Substitutions in a nanobody directed at an Opitutae C4-type zinc ribbon domain-containing protein

The surface covered by the nanobody (VHH) was a helical face of the target, a C4-type zinc ribbon domain-containing protein from Opitutae. It was rich in acidic side chains, with a few arginines and some exposed leucines and isoleucines among them. All structures and effects on binding described here were computational predictions, not measurements.

Target sequence: MPDPQIQKLLILQDRDVSLQKIEQELARIPQERSSIDGKISSEQANVEAARSNLKSMELQRSELDSEVQAKEATIERFRKQQLEVKKNDEYRALTQQIEQAQSEIGTLEEQEIEVLLEIDSLTETFEADKGEIELRIKDLQRLLGVLADKESNLKASVEAAQSELSAARADIDEDSLGHYDRVRKLVKRAPYIARIESHKCGGCHLRVSNEVSRDAMNAGELHYCDQCARIVYA

Starting nanobody: QVQLQESGGGLVQAGGSLRLSCTTSGFTSSIRSISWFRQAPGEEREFVGRIHVSLGTTRYADSVKGRFTISRDNAKNTFYLQMNSLKTEDTAVYYCAALVRGSAKAYWGQGTQVTVSS

Computed backbone of the complex, before any changes:
Amino acid sequence: MPDPQIQKLLILQDRDVSLQKIEQELARIPQERSSIDGKISSEQANVEAARSNLKSMELQRSELDSEVQAKEATIERFRKQQLEVKKNDEYRALTQQIEQAQSEIGTLEEQEIEVLLEIDSLTETFEADKGEIELRIKDLQRLLGVLADKESNLKASVEAAQSELSAARADIDEDSLGHYDRVRKLVKRAPYIARIESHKCGGCHLRVSNEVSRDAMNAGELHYCDQCARIVYA
Amino acid sequence: QVQLQESGGGLVQAGGSLRLSCTTSGFTSSIRSISWFRQAPGEEREFVGRIHVSLGTTRYADSVKGRFTISRDNAKNTFYLQMNSLKTEDTAVYYCAALVRGSAKAYWGQGTQVTVSS
């Protein structure tokens, strides 16, 4: 059993490490939220791209329909003009113009039917894809809710862990706290207090001097690893 | 209630003839053109021919020119596809489609099977 001074410092360290772990989890929440938001934004962009494609095809169809309508009006105008013409040459010229417009309508209607077939195919695909994407977005939004609950629980745990840390510190004399706090500032990661085993520091895993190994058996004093400055005991 | 319905399909020997009908009902707007398409198993739908309703002009795919004729029954809103000199390659489901003035969509029938045996 370590002497009582070391036992109290080990409890303090445990409370410190517990708080650090909770704070690390809480610090990761913004990144996790951003990742989920990014996935939602990506899914929304996919739906909009597909919608824009379908809208473009429907505009193309409408333009073809308008061109056919304009050529039908042209044919009607030429047919009225034919009723007023007295010369055979003029009548034949209008007949040729009417035949040309009829041929152009035929070509435009072939194109319009092809676009309509493509719109039918794309519409079926779009509705199926949109449905799957919307389900995925709904699941991602549920995960955001779970993450918000996790954040709230972590904040409450920070408060509880801070209270336990304060209680552990209150049980330790000022001089011992000073030494512990100094070591905590010097060492980048826990543990700050480590047992010596087989002449090695339990924190850095490097061999301590024979002097430190012997002196760590002494009660009433704090001893330090020659390599990493952690508090060491036997 | 807008409907197109094909009829007249069936089995016929190569070299024979068959007449398909496309009956239109429920159209409140003018039909601009009636087109015939066909689709063989595993292939894309293929244009066969079209009639422009007000102009009376017809147009045909090269594969059927001289053998197929589109006509209209003015009184009954029925359009016909007369198929002569049928070949085994003409085997397909035949569809009629209507383009309607002011509509953002084509109207399609359910199709009728034509099978040409050797």

Residues were numbered sequentially along each chain, not by an antibody scheme. In the starting model, binder R32, R50, R59 and R101 formed salt bridges with target carboxylates, while binder F37, L99, A106 and W108 lay against a hydrophobic patch made of target I113, L116 and L117. Each design was made from, and compared with, the best one so far, called the reference. Substitutions always refer to the binder.

Design 1. Carrying R101→H, the binder was predicted to interact with the target more weakly than the reference, which was the starting nanobody. R101, in CDR3, had formed a salt bridge with target E72, and the variant could not be placed reliably on the target. Histidine is shorter and mostly uncharged, so it probably could not sustain that pairing. R101 was retained.

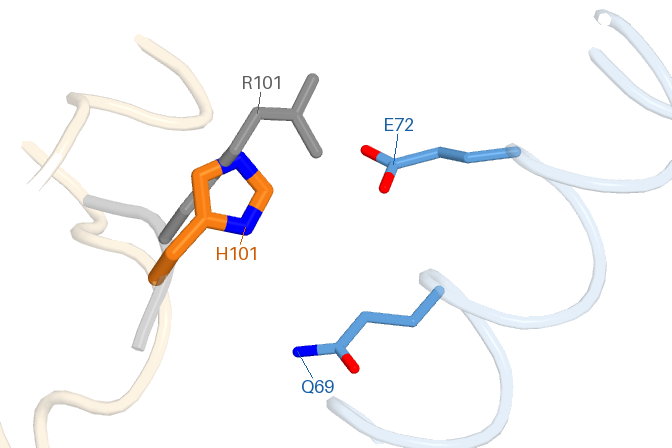
R101→H beside target Q69 and E72, with the old side chain in gray, the new one in orange and target residues in blue. Here and below, any dashes link polar atoms that lie close in one sampled model; the description keeps to bonds found in a majority of the models.

Design 2. L55→F was computed to have no appreciable effect on binding. In CDR2, leucine had rested on target I75, and phenylalanine reached target R79 and Q102 as well. The broader contact brought no evident advantage, and the reference was unchanged.

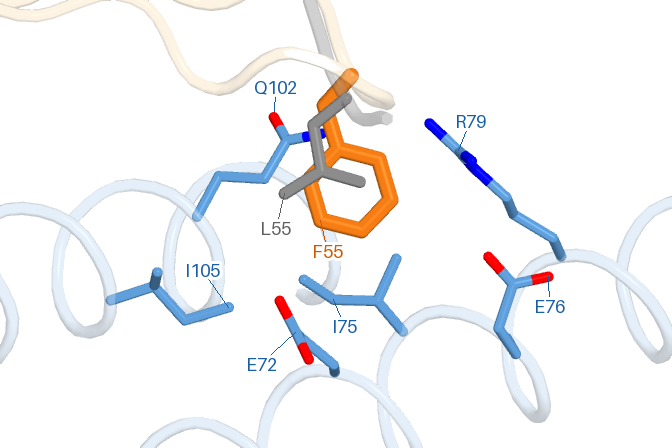
L55→F with target E72, I75, E76, R79, Q102 and I105.

Design 3. The A104→D variant seemed, in the prediction, to bind more strongly than the reference. The CDR3 alanine had only grazed target R61 and L116, whereas aspartate formed a salt bridge with target R61 and lay against target E58. Pairing with a basic residue on this acidic face apparently outweighed both the like charge of E58 and the loss of packing between binder R59 and target E110. This design became the reference.

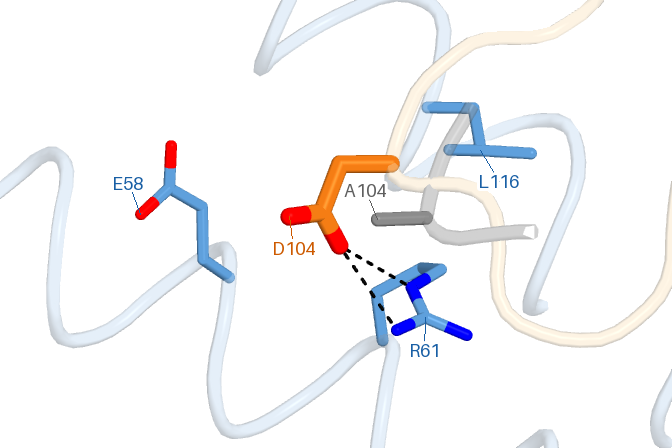
A104→D with target E58, R61 and L116.

Design 4. Introduced into the reference, G102→Y produced a loss in predicted binding. The CDR3 glycine had made marginal contact with target R61 and D65, and tyrosine merely brushed target Q69. Elsewhere, binder R50 gained contacts with target G106 and E110, and binder D104 no longer held its charge close to target E58, so the contacts did not explain the loss. A bulky ring may have suited the loop's conformation poorly. Glycine was kept.

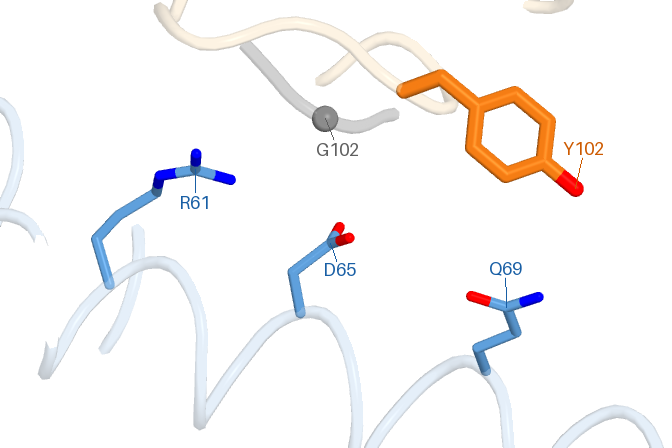
G102→Y with target R61, D65 and Q69.

Design 5. With H52→K + L99→H, the modelled interaction was far weaker than that of the reference. H52 in CDR2 had hydrogen-bonded to and leaned on target E72, and L99 in CDR3 had covered target E109 and I113. No dependable binding geometry emerged for the variant. Lysine may have failed to reproduce the fit of the ring despite its complementary charge, or histidine may have been too polar to replace leucine. The two effects could not be separated, and neither substitution was kept.

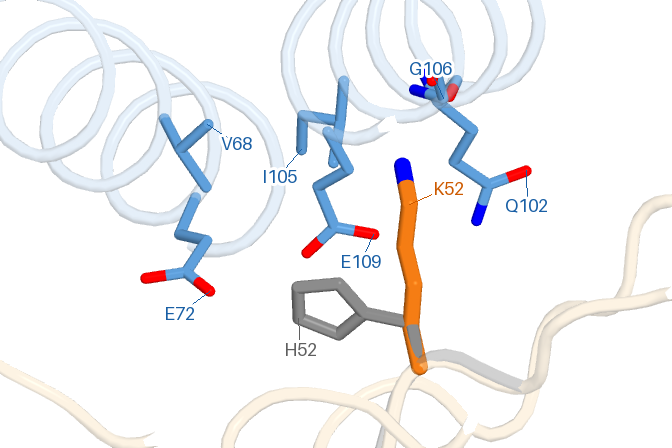
H52→K, with the variant overlaid on the earlier design's pose, among target V68, E72, Q102, I105, G106 and E109.

Design 6. R32→H + D104→A was predicted to be highly unfavorable for binding. R32 in CDR1 had formed salt bridges with target D65, E109 and E112 and touched target V68, while binder D104 had paired with target R61. The variant's position on the target was uncertain. Restoring alanine reversed the favorable change of design 3 and plausibly contributed, but the share due to histidine was not isolated. The reference stood.

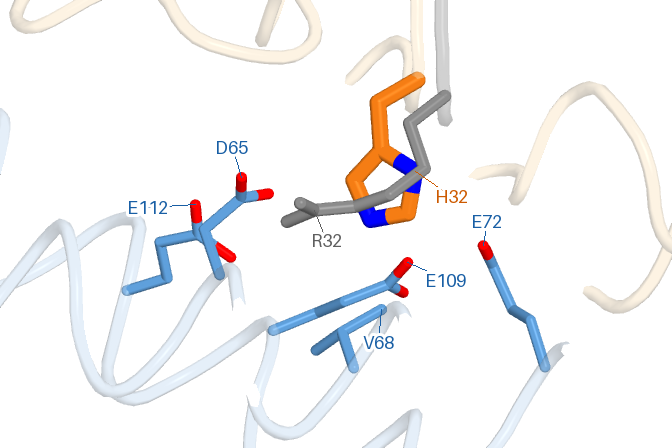
R32→H with target D65, V68, E72, E109 and E112.

Design 7. The R32→V variant appeared in the model to bind more strongly than the reference. Valine gave up the arginine's salt bridges and only skirted target D65, V68, E72 and E109. However, binder R101 gained a salt bridge with target D65 and a hydrogen bond to its backbone, and binder L99 exchanged contact with target I113 for target E112. A compact, nonpolar residue at position 32 may have let CDR3 settle against the helices, with R101 taking over D65. Salt bridges in a model were thus no proof that a residue was needed. V32 was carried forward with D104.

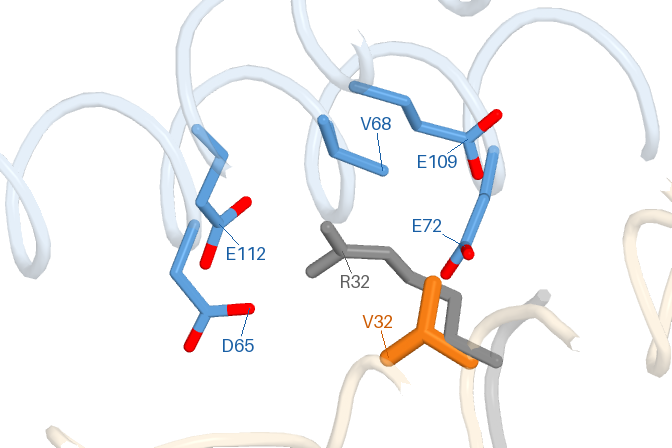
R32→V with target D65, V68, E72, E109 and E112.

Design 8. Introduced together into CDR3 of the reference, D104→N + A106→L produced a gain in computed binding. Asparagine stayed against target E58 and replaced the salt bridge to target R61 with a hydrogen bond, keeping a polar link without setting two negative charges side by side. Where alanine had reached only target L116, leucine spanned target I113, L116 and L117, a good chemical match for an aliphatic side chain. Binder R50 replaced binder F37 against target I113, and binder H52 gained packing with target I105 and E109. Either substitution, or both, could have supplied the gain, and both entered the reference.

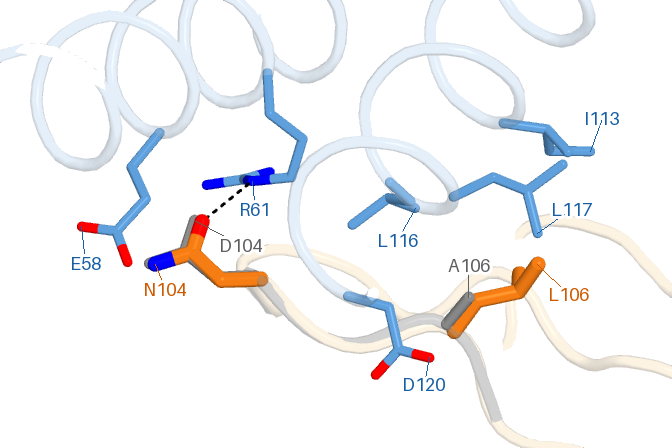
D104→N + A106→L with target E58, R61, I113, L116, L117 and D120.

Design 9. Carrying G102→Q + L106→M, the binder roughly matched the reference in predicted affinity. Glutamine preserved the hydrogen bond from the glycine backbone to target D65 and added hydrogen bonds to target R61, S62, D65 and S66. Methionine stayed on target I113 and L116 but lost target L117. A gain at one site may have offset a loss at the other, or both may have been nearly neutral, since surface hydrogen bonds compete with water. Neither was adopted.

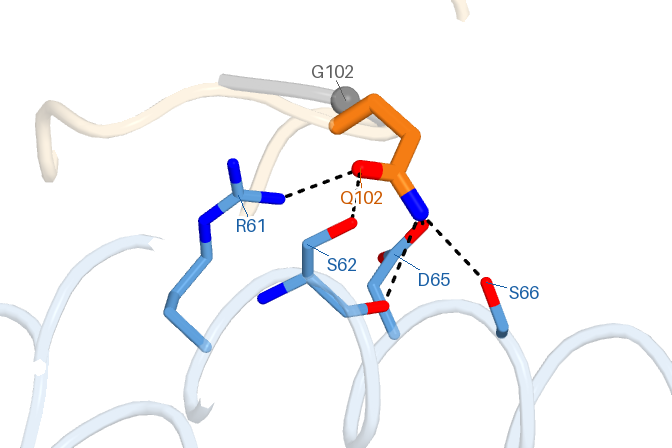
G102→Q with target R61, S62, D65 and S66.

Design 10. R59→K was essentially neutral for modelled binding. At this CDR2 position, lysine maintained the salt bridge with target E110 but lacked the arginine's hydrogen bond to the backbone of target G106. A positive charge therefore seemed sufficient here. The reference kept R59.

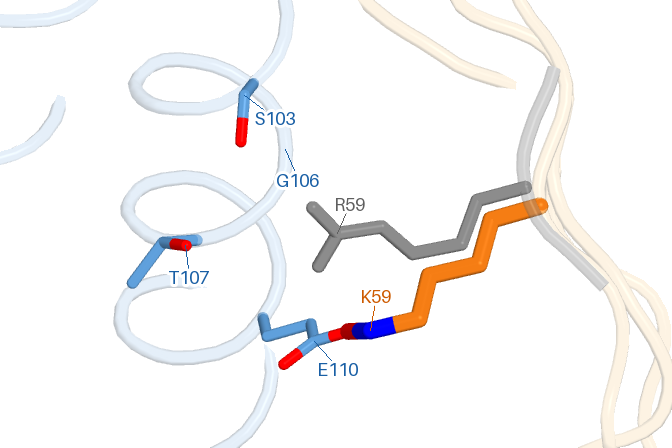
R59→K with target S103, G106, T107 and E110.

Design 11. The T57→Y variant was expected to bind about as strongly as the reference. Both side chains, in CDR2, lay against target Q102, and the much larger ring found no additional partner. Threonine remained.

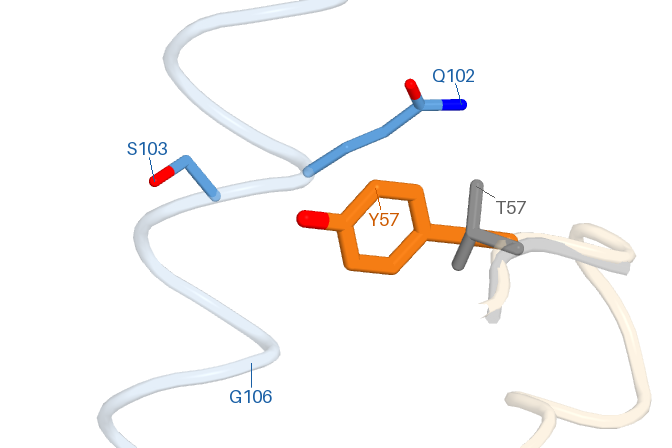
T57→Y with target Q102, S103 and G106.

Design 12. Placed in the reference, I34→M produced no net change in predicted binding. Neither residue at this CDR1 position made a persistent contact with the target, consistent with a conservative hydrophobic exchange outside the interface. It was not carried forward.

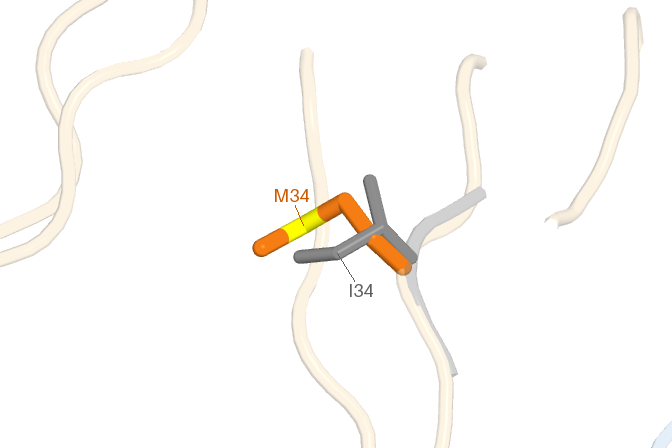
I34→M, with no target residue near enough to be drawn.

Design 13. Bearing H52→R + S103→W, the binder formed a weaker computed interaction than the reference. Arginine turned the histidine's hydrogen bonds with target E72 and E109 into salt bridges but no longer packed against E72. Tryptophan in CDR3 made only the backbone hydrogen bond to target R61 that serine had made. Binder R50 and R59 gained contacts with target E110, yet binder L55, T57 and R59 lost their respective contacts with target I75, Q102 and G106. The added bulk may have shifted CDR2, although neither substitution could be blamed alone. Both were discarded.

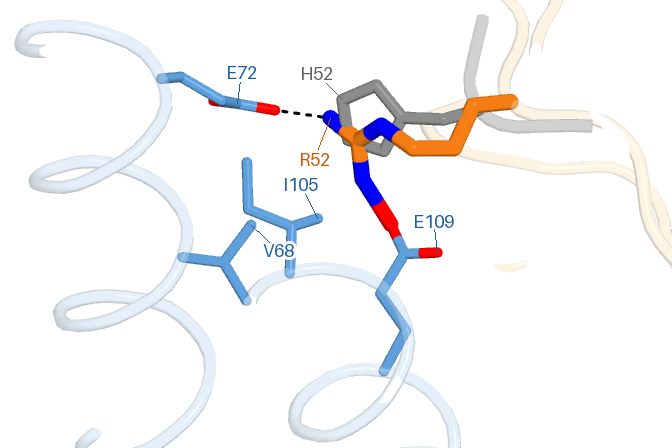
H52→R with target V68, E72, I105 and E109.

Design 14. L55→F, now made in a reference containing V32, N104 and L106, had no clear effect on predicted binding. Phenylalanine retained the leucine's contact with target I75 and extended to target E72 and R79. As in design 2, covering more of these largely polar surroundings did not help, and leucine stayed.

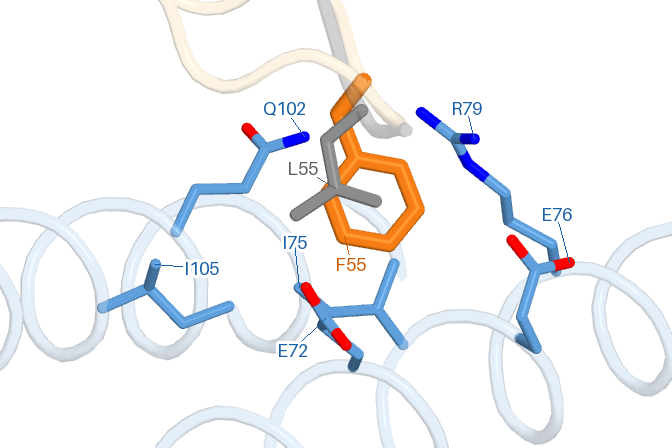
L55→F with target E72, I75, E76, R79, Q102 and I105.

Design 15. The K105→I variant seemed, as modelled, to bind about as well as the reference. Lysine and isoleucine at this CDR3 position each made only glancing contact with target L116. The side chain was presumably too peripheral for added hydrophobicity to matter, and K105 was kept.

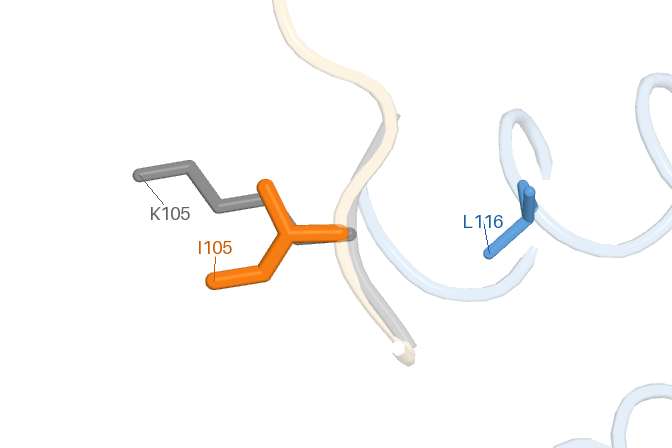
K105→I with target L116.

Design 16. Introduced into the reference, R50→L + L106→D produced a large loss in predicted binding. Leucine at CDR2 position 50 remained against target E109 but lost target I113. Aspartate gave up the packing of L106 on target I113, L116 and L117 and brought a negative charge near target D120. Binder R59 also lost its hydrogen bond to target G106, and new contacts from binder framework residues F37 and F47 did not compensate. A carboxylate facing a hydrophobic patch beside an acid was a likely cause, though R50→L may have contributed. Neither was retained.

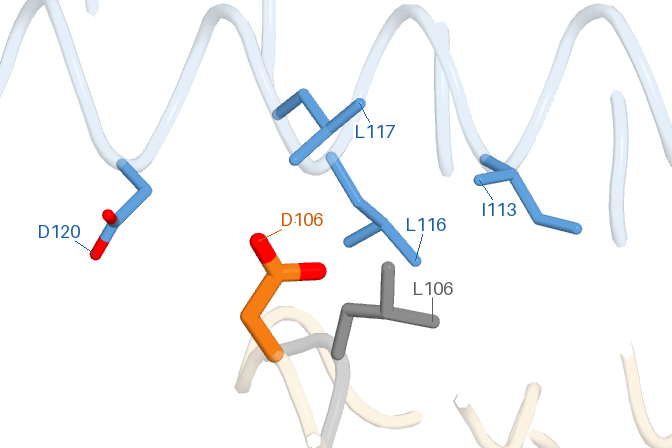
L106→D with target I113, L116, L117 and D120.

Design 17. Carrying L106→W, the binder was predicted to interact far more weakly than the reference. Tryptophan contacted target I113 and L116 but not L117, and changes spread across the interface. Binder T57, R59 and L99 lost their respective contacts with target Q102, G106 and E109, while binder R50, L55 and V100 gained others. Methionine had also missed L117 in design 9 without an overall penalty, suggesting that the difficulty lay in the large, rigid ring disturbing how the binder sat. Leucine was retained.

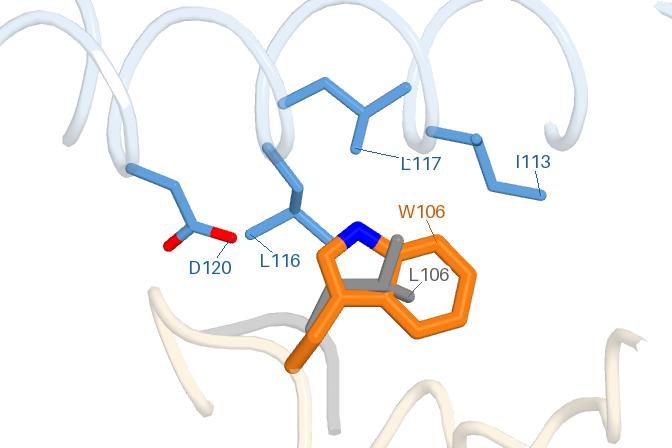
L106→W with target I113, L116, L117 and D120.

The best design overall was design 8, which differed from the start by R32→V + A104→N + A106→L. Its predicted binding was far stronger than that of the starting nanobody, and its interface was modelled with confidence.

Final nanobody: QVQLQESGGGLVQAGGSLRLSCTTSGFTSSIVSISWFRQAPGEEREFVGRIHVSLGTTRYADSVKGRFTISRDNAKNTFYLQMNSLKTEDTAVYYCAALVRGSNKLYWGQGTQVTVSS

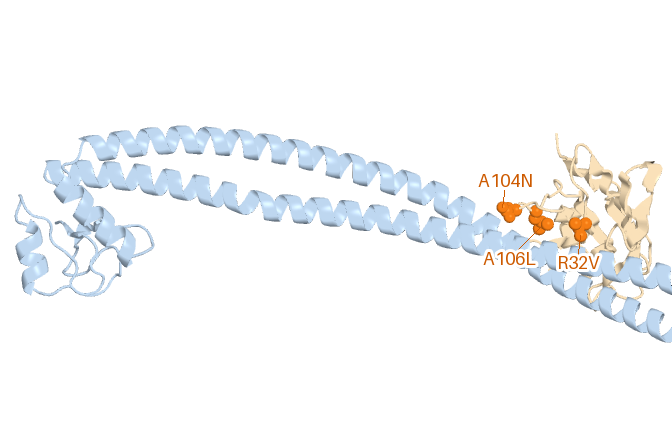
The whole final complex, with the target in pale blue, the binder in pale orange and the side chains that differ from the start as orange spheres.

Taken together, the predictions favored a binder whose CDR3 met both the charged and the hydrophobic parts of this helical face. Binder R101 paired with target D65 and E72, apparently helped by a compact valine at position 32, while the backbone of binder residues 102 and 103 bonded to target D65 and R61. Position 104 suited a small polar partner for target R61, plausibly best left neutral beside target E58. Position 106 suited a medium-sized aliphatic residue on target I113, L116 and L117, alongside binder W108. The favored design also kept binder H52 on target E72 and E109, binder R50 and L99 around target E109, and a positive residue at position 59 for target E110, although positions 50, 52 and 99 were varied only in paired substitutions.

The exchanges tried at binder positions 34, 55, 57 and 105 offered no predicted benefit. The predictions argued against histidine at 101, tyrosine at 102 and tryptophan at 106 and, less directly, against aspartate at 106 or a long basic residue at 52. Even on this acidic surface, they appeared to favor side chains of fitting size and placement over added positive charge or bulk.